The site on the nitrate reductase delta subunit from Sulfolobaceae poses a mixed chemical problem: aromatic and aliphatic side chains lie along a largely helical surface, among lysines, an arginine and a glutamate. A binder has to cover nonpolar groups while accommodating the charges around them. All structures and binding outcomes here are computed from models of the complex, not measured.

Target sequence: MNLLEVIGDLLEYPREWIKRKETIMNLVSESLSPNKYLIFEFLKSVSNYKELDLEEIYVSTFDNSDYTTLYMTYYITGEEKSRAKTPKRGFLLAWLKSRTKVNSNELPDYLPLLLKYLSNTEDEEVKKLIQEPMKILSDRLKEKNSVFYPLVLAAYLELYGGEDRR

Starting minibinder, 73 residues: PTSLERLLNKLEPKMPAFQKRYDVTQDDFEKVVPMVYGGVRIESLTEKEIDEGIEKFEQKAKEYGAEKRRRGQ

Predicted structure:
């Protein structure tokens, strides 16, 4: 298991991973990537939260915010979530679905889904598509002092580490 | 801008005309996308390839609309 898959799990709604927190911590500790310490930073930060409190923080950060959404195509199109899907965003979603072929209830631009896909697939086109969106999300989470910032930064560095153009 | 962004900036303004002319919806276009772009290296398209791809997209949308009408009868 690599760190991208773990980060994908941790960026899902907390109910989906919270019971596995100790298993996740053990898996992360086995990694040779220096980016694992960002994941430990996240896990330490949330260790004292009750599940309901963490769920409220998750919803407030991602579900109820266009600014820090986990749906990557919004950073490309600039659309607000409350509006009908544009042809441009429809194109991007259809293209992503054709590449990932993941059978999921989530839209194909959902970051946890894409990280899990990229954890086992060398897909430079998907990787390139989400680079700027992930940078924007990372910067905005840092601005907000979000507990989720280390996770997105870790994923960014795993995918694009050694890139200094941004 | 990326070649995908250049493609979409050229294609998106044409889509309403394609919808009207070929009697296709936005959902129909989403079926056409993989037919044209599913195996394409979209990150490295030239301007010529972008223009040729848009022509293929229009032709596939036309074919899809015609096929849909035959089946939807």
């Amino acid at each position: 298991m690599n760190l991208l898959e773990v980060i994908g799990d941790l960026l899902e709604y907390p109910r989906e991973w919270i019971k596995r927190k100790e298993t996740i911590m053990n898996l992360v500790s086995e990694s040779l990537s220096p980016n694992k310490y960002l994941i430990f930073e996240f896990l330490k930060s949330v260790s004292n939260y009750k599940e309901l409190d963490l769920e409220e923080i998750y919803v407030s950060t991602f579900d109820n915010s266009d600014y820090t959404t986990l749906y990557m195509t919004y950073y490309i199109t600039g659309e607000e979530k409350s509006r009908a899907k544009t042809p441009k965003r429809g194109f991007l979603l259809a293209w992503l679905k054709s590449r990932t072929k993941v059978n999921s209830n989530e839209l194909p631009d959902y970051l946890p889904l894409l990280l899990k896909y990229l954890s086992n697939t060398e897909d430079e086109e998907v990787k390139k598509l989400i680079q700027e969106p992930m940078k924007i999300l990372s910067d905005r989470l840092k601005e907000k002092n979000s507990v989720f910032y280390p996770l997105v930064l870790a994923a960014y560095l795993e995918l694009y580490g050694g890139e200094d153009r941004r | 801008p990326t070649s995908l962004e250049r493609l979409l900036n050229k294609l998106e303004p044409k889509m309403p005309a394609f919808q009207k002319r070929y009697d296709v919806t936005q959902d129909d276009f989403e079926k056409v996308v993989p037919m044209v772009y599913g195996g394409v290296r979209i990150e490295s398209l030239t301007e010529k390839e972008i223009d040729e791809g848009i022509e293929k997209f229009e032709q596939k949308a036309k074919e899809y609309g015609a096929e849909k009408r035959r089946r939807g009868q």

In the starting design, the binder's first helix lays L4, L8 and L11 against a patch formed by target K88, F91 and L92. On the second helix, E30 pairs with target K85, while V33 and Y37 meet target F91. The following loop reaches target W95, E125 and K128. Every substitution is in the binder, and each candidate is built from and compared with the running best.

## Candidate 1: positions 30 and 41

E to K at position 30, with R to A at position 41, ranks far lower than the start. No reliable pose emerges. Binder E30 forms a salt bridge with target K85, whereas R41 only grazes target E125. Placing lysine opposite lysine is the likelier cause, though the substitutions are not tested separately.

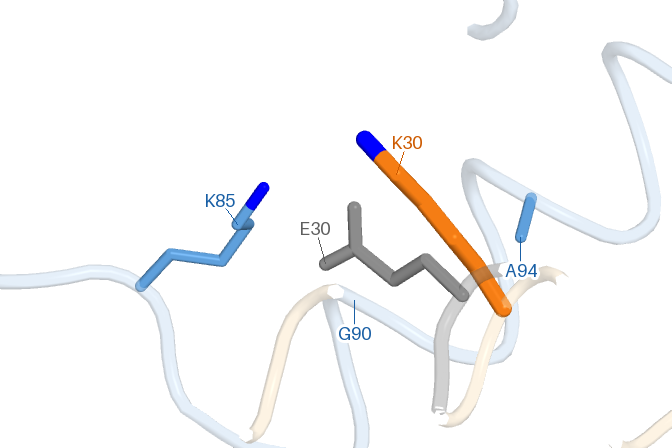
E to K at position 30, overlaid on the earlier pose near target K85, G90 and A94, with the old side chain gray, the new one orange and target residues blue. These views use one predicted model apiece and draw its polar contacts as dashes; the text follows the consensus of the predictions, so the two can differ.

## Candidate 2: positions 8 and 30

With L to H at position 8 and E to D at position 30, predicted binding is reduced. The complex cannot be modelled with confidence. Histidine may be too polar for the place binder L8 fills against target K88, F91 and L92. Aspartate keeps the negative charge but may be too short to reach target K85.

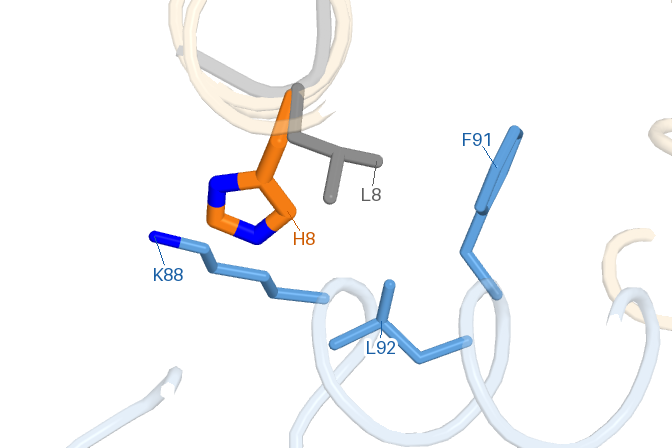
L to H at position 8, overlaid on the earlier pose beside target K88, F91 and L92.

## Candidate 3: positions 12 and 38

The combination of E to M at position 12 and G to Q at position 38 outperforms the start in silico and becomes the running best. Binder M12 gives up glutamate's hydrogen bond to the target K88 backbone but lies against both P87 and K88, while binder M15 loses contact with P87. Where glycine hardly reached the target, Q38 rests on S98 and makes a backbone hydrogen bond with R99. Either substitution could account for the gain.

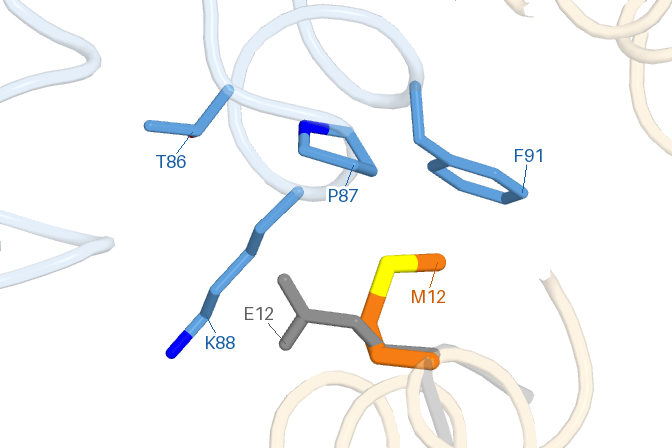
E to M at position 12, with target T86, P87, K88 and F91.

## Candidate 4: positions 15 and 42

After M to L at position 15 and I to L at position 42, the modelled interface improves, and both are carried forward. The contacts do little to explain this. Binder L15 only brushes target P87, where M15 had no stable contact, and L42 repeats isoleucine's packing against target W95 and backbone hydrogen bond with E125.

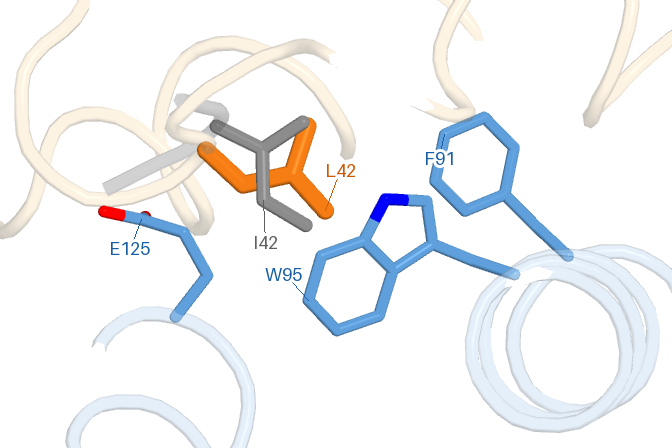
I to L at position 42, with target F91, W95 and E125.

## Candidate 5: position 42

L to P at position 42 is expected to reduce affinity sharply. There is no dependable pose to inspect. Proline lacks an amide hydrogen and restricts the backbone, so it may disrupt the loop's hydrogen bond with target E125 as well as removing the leucine that covers target W95.

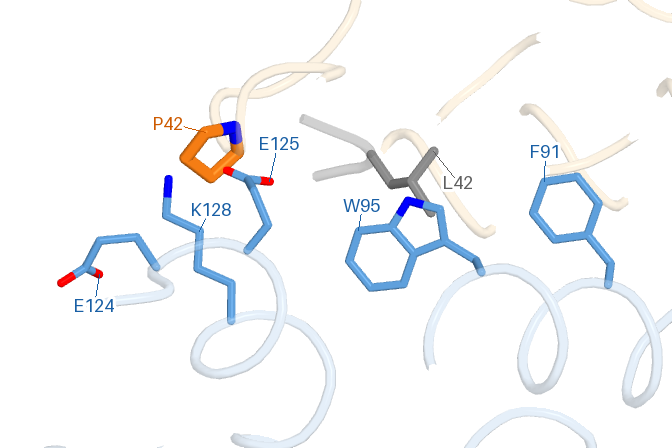
L to P at position 42, overlaid on the earlier pose near target F91, W95, E124, E125 and K128.

## Candidate 6: positions 30 and 33

Pairing E to Q at position 30 with V to F at position 33 underperforms badly in silico. The binder's placement is uncertain. Glutamine cannot form the salt bridge with target K85, and phenylalanine may crowd the space that valine occupies among target F91, A94 and W95. Either or both could be responsible.

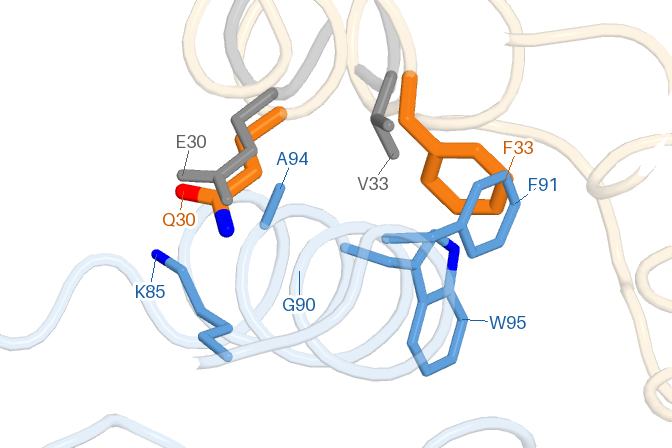
E to Q at position 30 and V to F at position 33, overlaid on the earlier pose with target K85, G90, F91, A94 and W95.

## Candidate 7: position 11

L to F at position 11 ranks lower than the running best. Both side chains contact target F91, but the surroundings shift. Binder L15 and F29 gain packing, while M12 loses target F91, Q26 loses packing against target P87, and V33 loses target W95. The larger ring appears to unsettle its neighbours' fit.

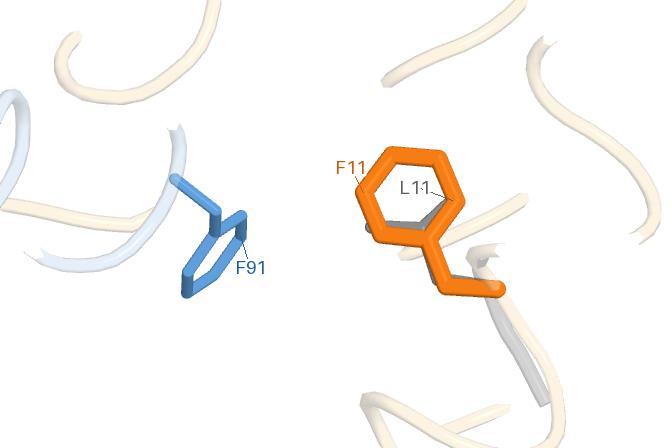
L to F at position 11, beside target F91.

## Candidate 8: position 43

With E to F at position 43, predicted binding is greatly improved, making this the running best. Binder E43 rested only against target K128. F43 lies across target E125, K128 and L129 and makes a backbone hydrogen bond with E125. The ring plausibly suits the leucine and the hydrocarbon stems of the charged residues, and removing an acid near E125 may also relieve repulsion.

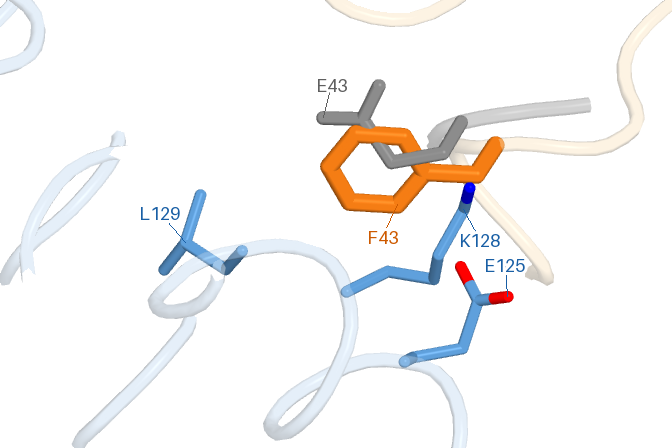
E to F at position 43, with target E125, K128 and L129.

## Candidate 9: positions 38 and 42

Q to E at position 38 and L to E at position 42 together make the modelled interface deteriorate severely. Binder E38 loses target S98 and R99 and merely skims K101, while E42 keeps neither target W95 nor E125. New contacts elsewhere, including a backbone hydrogen bond between binder V40 and target R99, do not compensate. A carboxylate probably fits poorly between a tryptophan and another acid, although position 38 may share the cost.

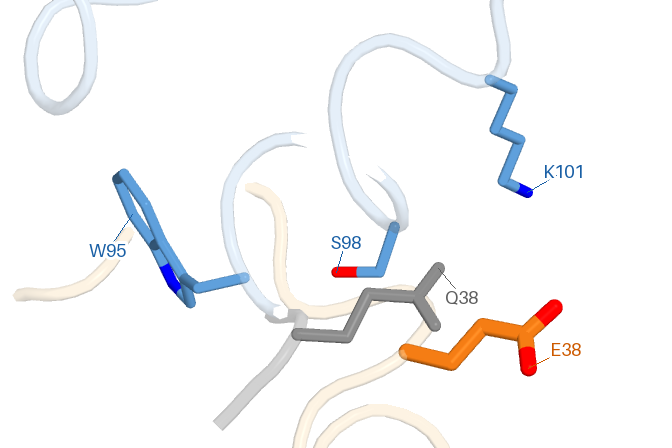
Q to E at position 38, with target W95, S98 and K101.

## Candidate 10: positions 30 and 43

The candidate carrying E to V at position 30 and F to R at position 43 ranks far lower. Binder V30 loses the salt bridge with target K85 and scarcely reaches A94. R43 retains only target K128, and binder Q26 loses its hold on target K85, T86 and P87. Separate parts of the site lose contacts, so neither substitution alone can be blamed.

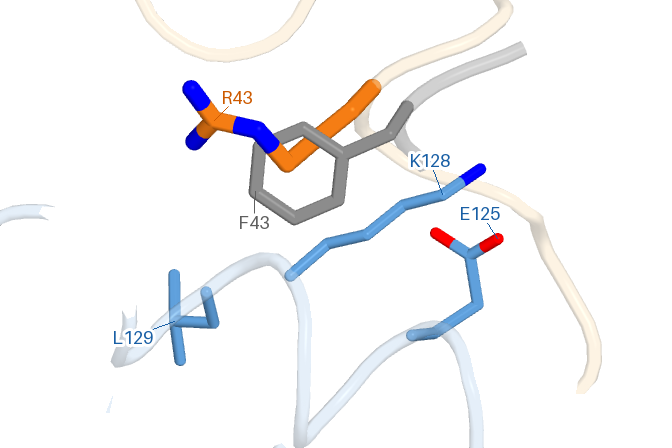
F to R at position 43, with target E125, K128 and L129.

## Candidate 11: position 37

For Y to I at position 37, predicted binding is greatly reduced. Tyrosine sits against target F91 and makes a backbone hydrogen bond with W95. Isoleucine touches W95 but keeps neither interaction, and neighbouring binder Q38 loses target S98 and R99. The aromatic ring may therefore help seat the adjoining loop as well as cover F91.

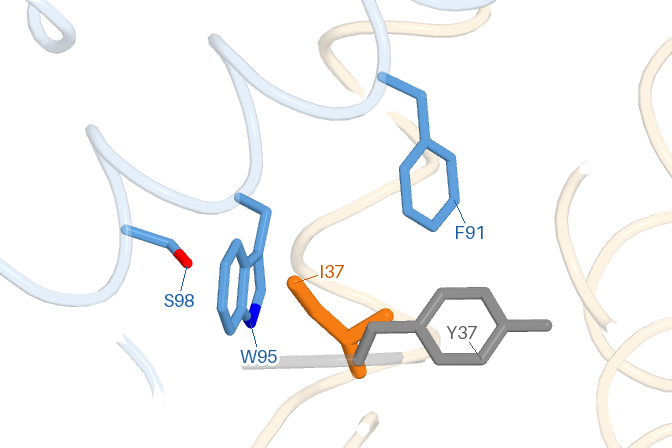
Y to I at position 37, with target F91, W95 and S98.

## Candidate 12: positions 4 and 26

L to I at position 4 plus Q to R at position 26 underperforms in silico. Binder position 4 remains marginal to the interface. R26 keeps the hydrogen bond to the target K85 backbone and the contact with P87, but only leans on T86, whose backbone glutamine had bonded. That lost bond is a possible cause, though it is not isolated.

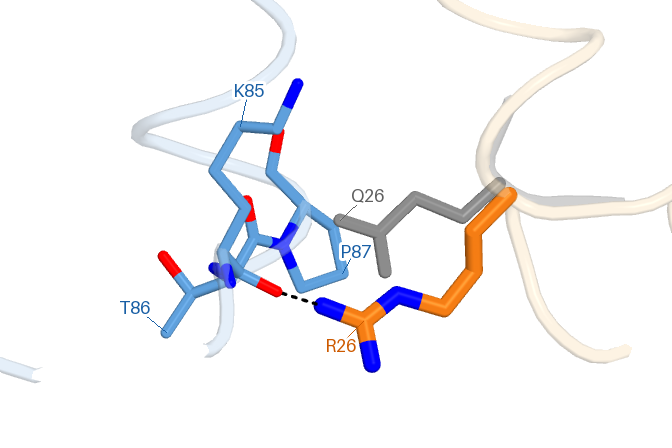
Q to R at position 26, with target K85, T86 and P87.

## Candidate 13: position 37

Y to F at position 37 leaves predicted binding essentially unchanged, and the running best keeps tyrosine. Phenylalanine preserves both the contact with target F91 and the backbone hydrogen bond with W95. Set beside the isoleucine result, this suggests that the ring matters and the hydroxyl adds little.

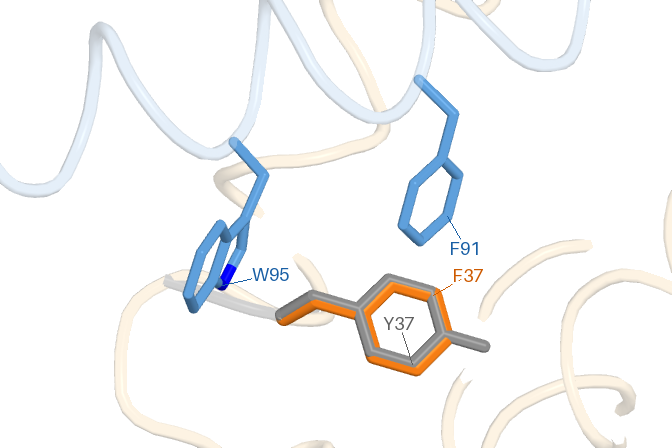
Y to F at position 37, with target F91 and W95.

## Candidate 14: positions 8 and 15

Together, L to I at position 8 and L to K at position 15 are expected to reduce affinity greatly. Binder I8 keeps target K88 and F91 and adds L92, and K15 meets target P87 more fully than leucine did. However, binder Q26 loses its hydrogen bonds and its contact with P87. Lysine may displace it, or isoleucine's branching may shift the helix.

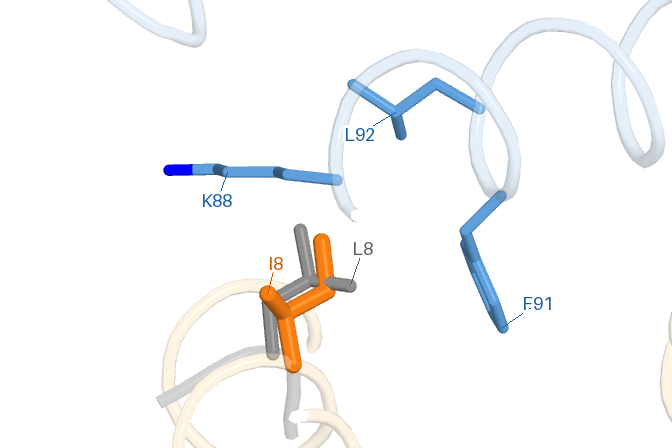
L to I at position 8, with target K88, F91 and L92.

## Candidate 15: positions 34 and 43

P to H at position 34, combined with F to L at position 43, ranks far lower. Binder H34 settles against target S98, which proline only grazed, and L43 keeps all of phenylalanine's partners, while binder E30 loses target G90. These modest changes do not explain so large a drop. Leucine may cover less surface, or proline may help shape the second helix.

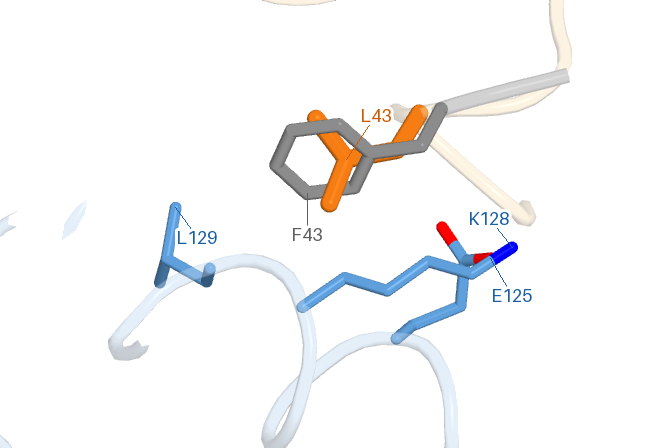
F to L at position 43, with target E125, K128 and L129.

## Candidate 16: positions 12 and 37

With M to L at position 12 and Y to N at position 37, the modelled interface deteriorates sharply. Both binder positions lose target F91. N37 instead touches target W95 and hydrogen bonds to S98, while binder Q26 loses its bonds to the target backbone and Q38 loses S98. Uncovering F91 is a plausible cause, consistent with the other substitutions at position 37, but L12 may contribute.

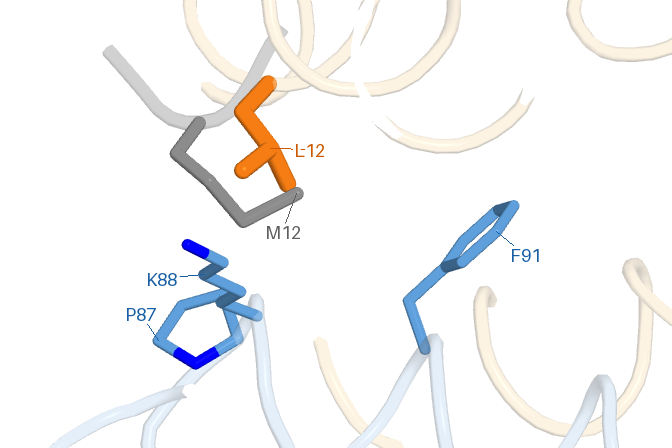
M to L at position 12, with target P87, K88 and F91.

## The overall best and what the site favors

Candidate 8 is the overall best and ranks far higher than the start. It carries E to M at position 12, M to L at position 15, G to Q at position 38, I to L at position 42 and E to F at position 43.

Final sequence: PTSLERLLNKLMPKLPAFQKRYDVTQDDFEKVVPMVYQGVRLFSLTEKEIDEGIEKFEQKAKEYGAEKRRRGQ

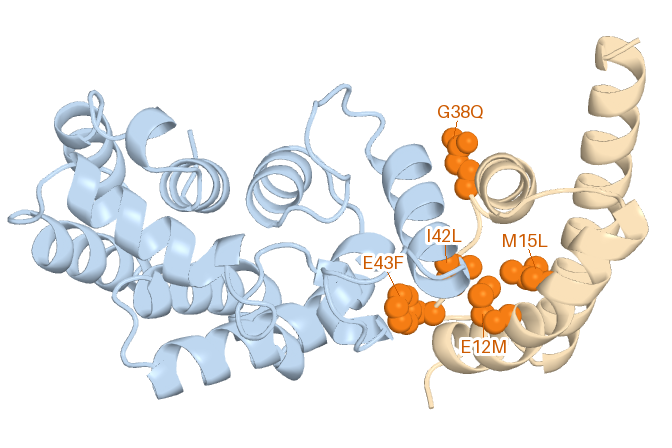
The whole final complex, with the target pale blue, the binder pale orange and side chains that differ from the start as orange spheres.

The predictions favor a closely fitted nonpolar cover over target F91 and W95, supplied by binder L8, L11, M12, V33, Y37 and L42. Single substitutions give the clearest guidance: an aromatic ring at position 37, leucine over phenylalanine at 11, and leucine over proline at 42. At position 43, phenylalanine is strongly preferred to glutamate against target E125, K128 and L129.

Around that cover, the higher-ranking models keep binder E30 paired with target K85, Q26 bonded to the backbone of target K85 and T86, and Q38 against target S98 and R99. These preferences come from paired substitutions and are less certain, although every candidate that replaces E30 ranks lower.

The predictions argue against losing the ring at 37 or placing proline at 42 and, more tentatively, against extra bulk at 33 or acids at 38 and 42. They also favor judging the interface as a whole, since several lower-ranking candidates gain a local contact while loosening binder Q26 or the loop.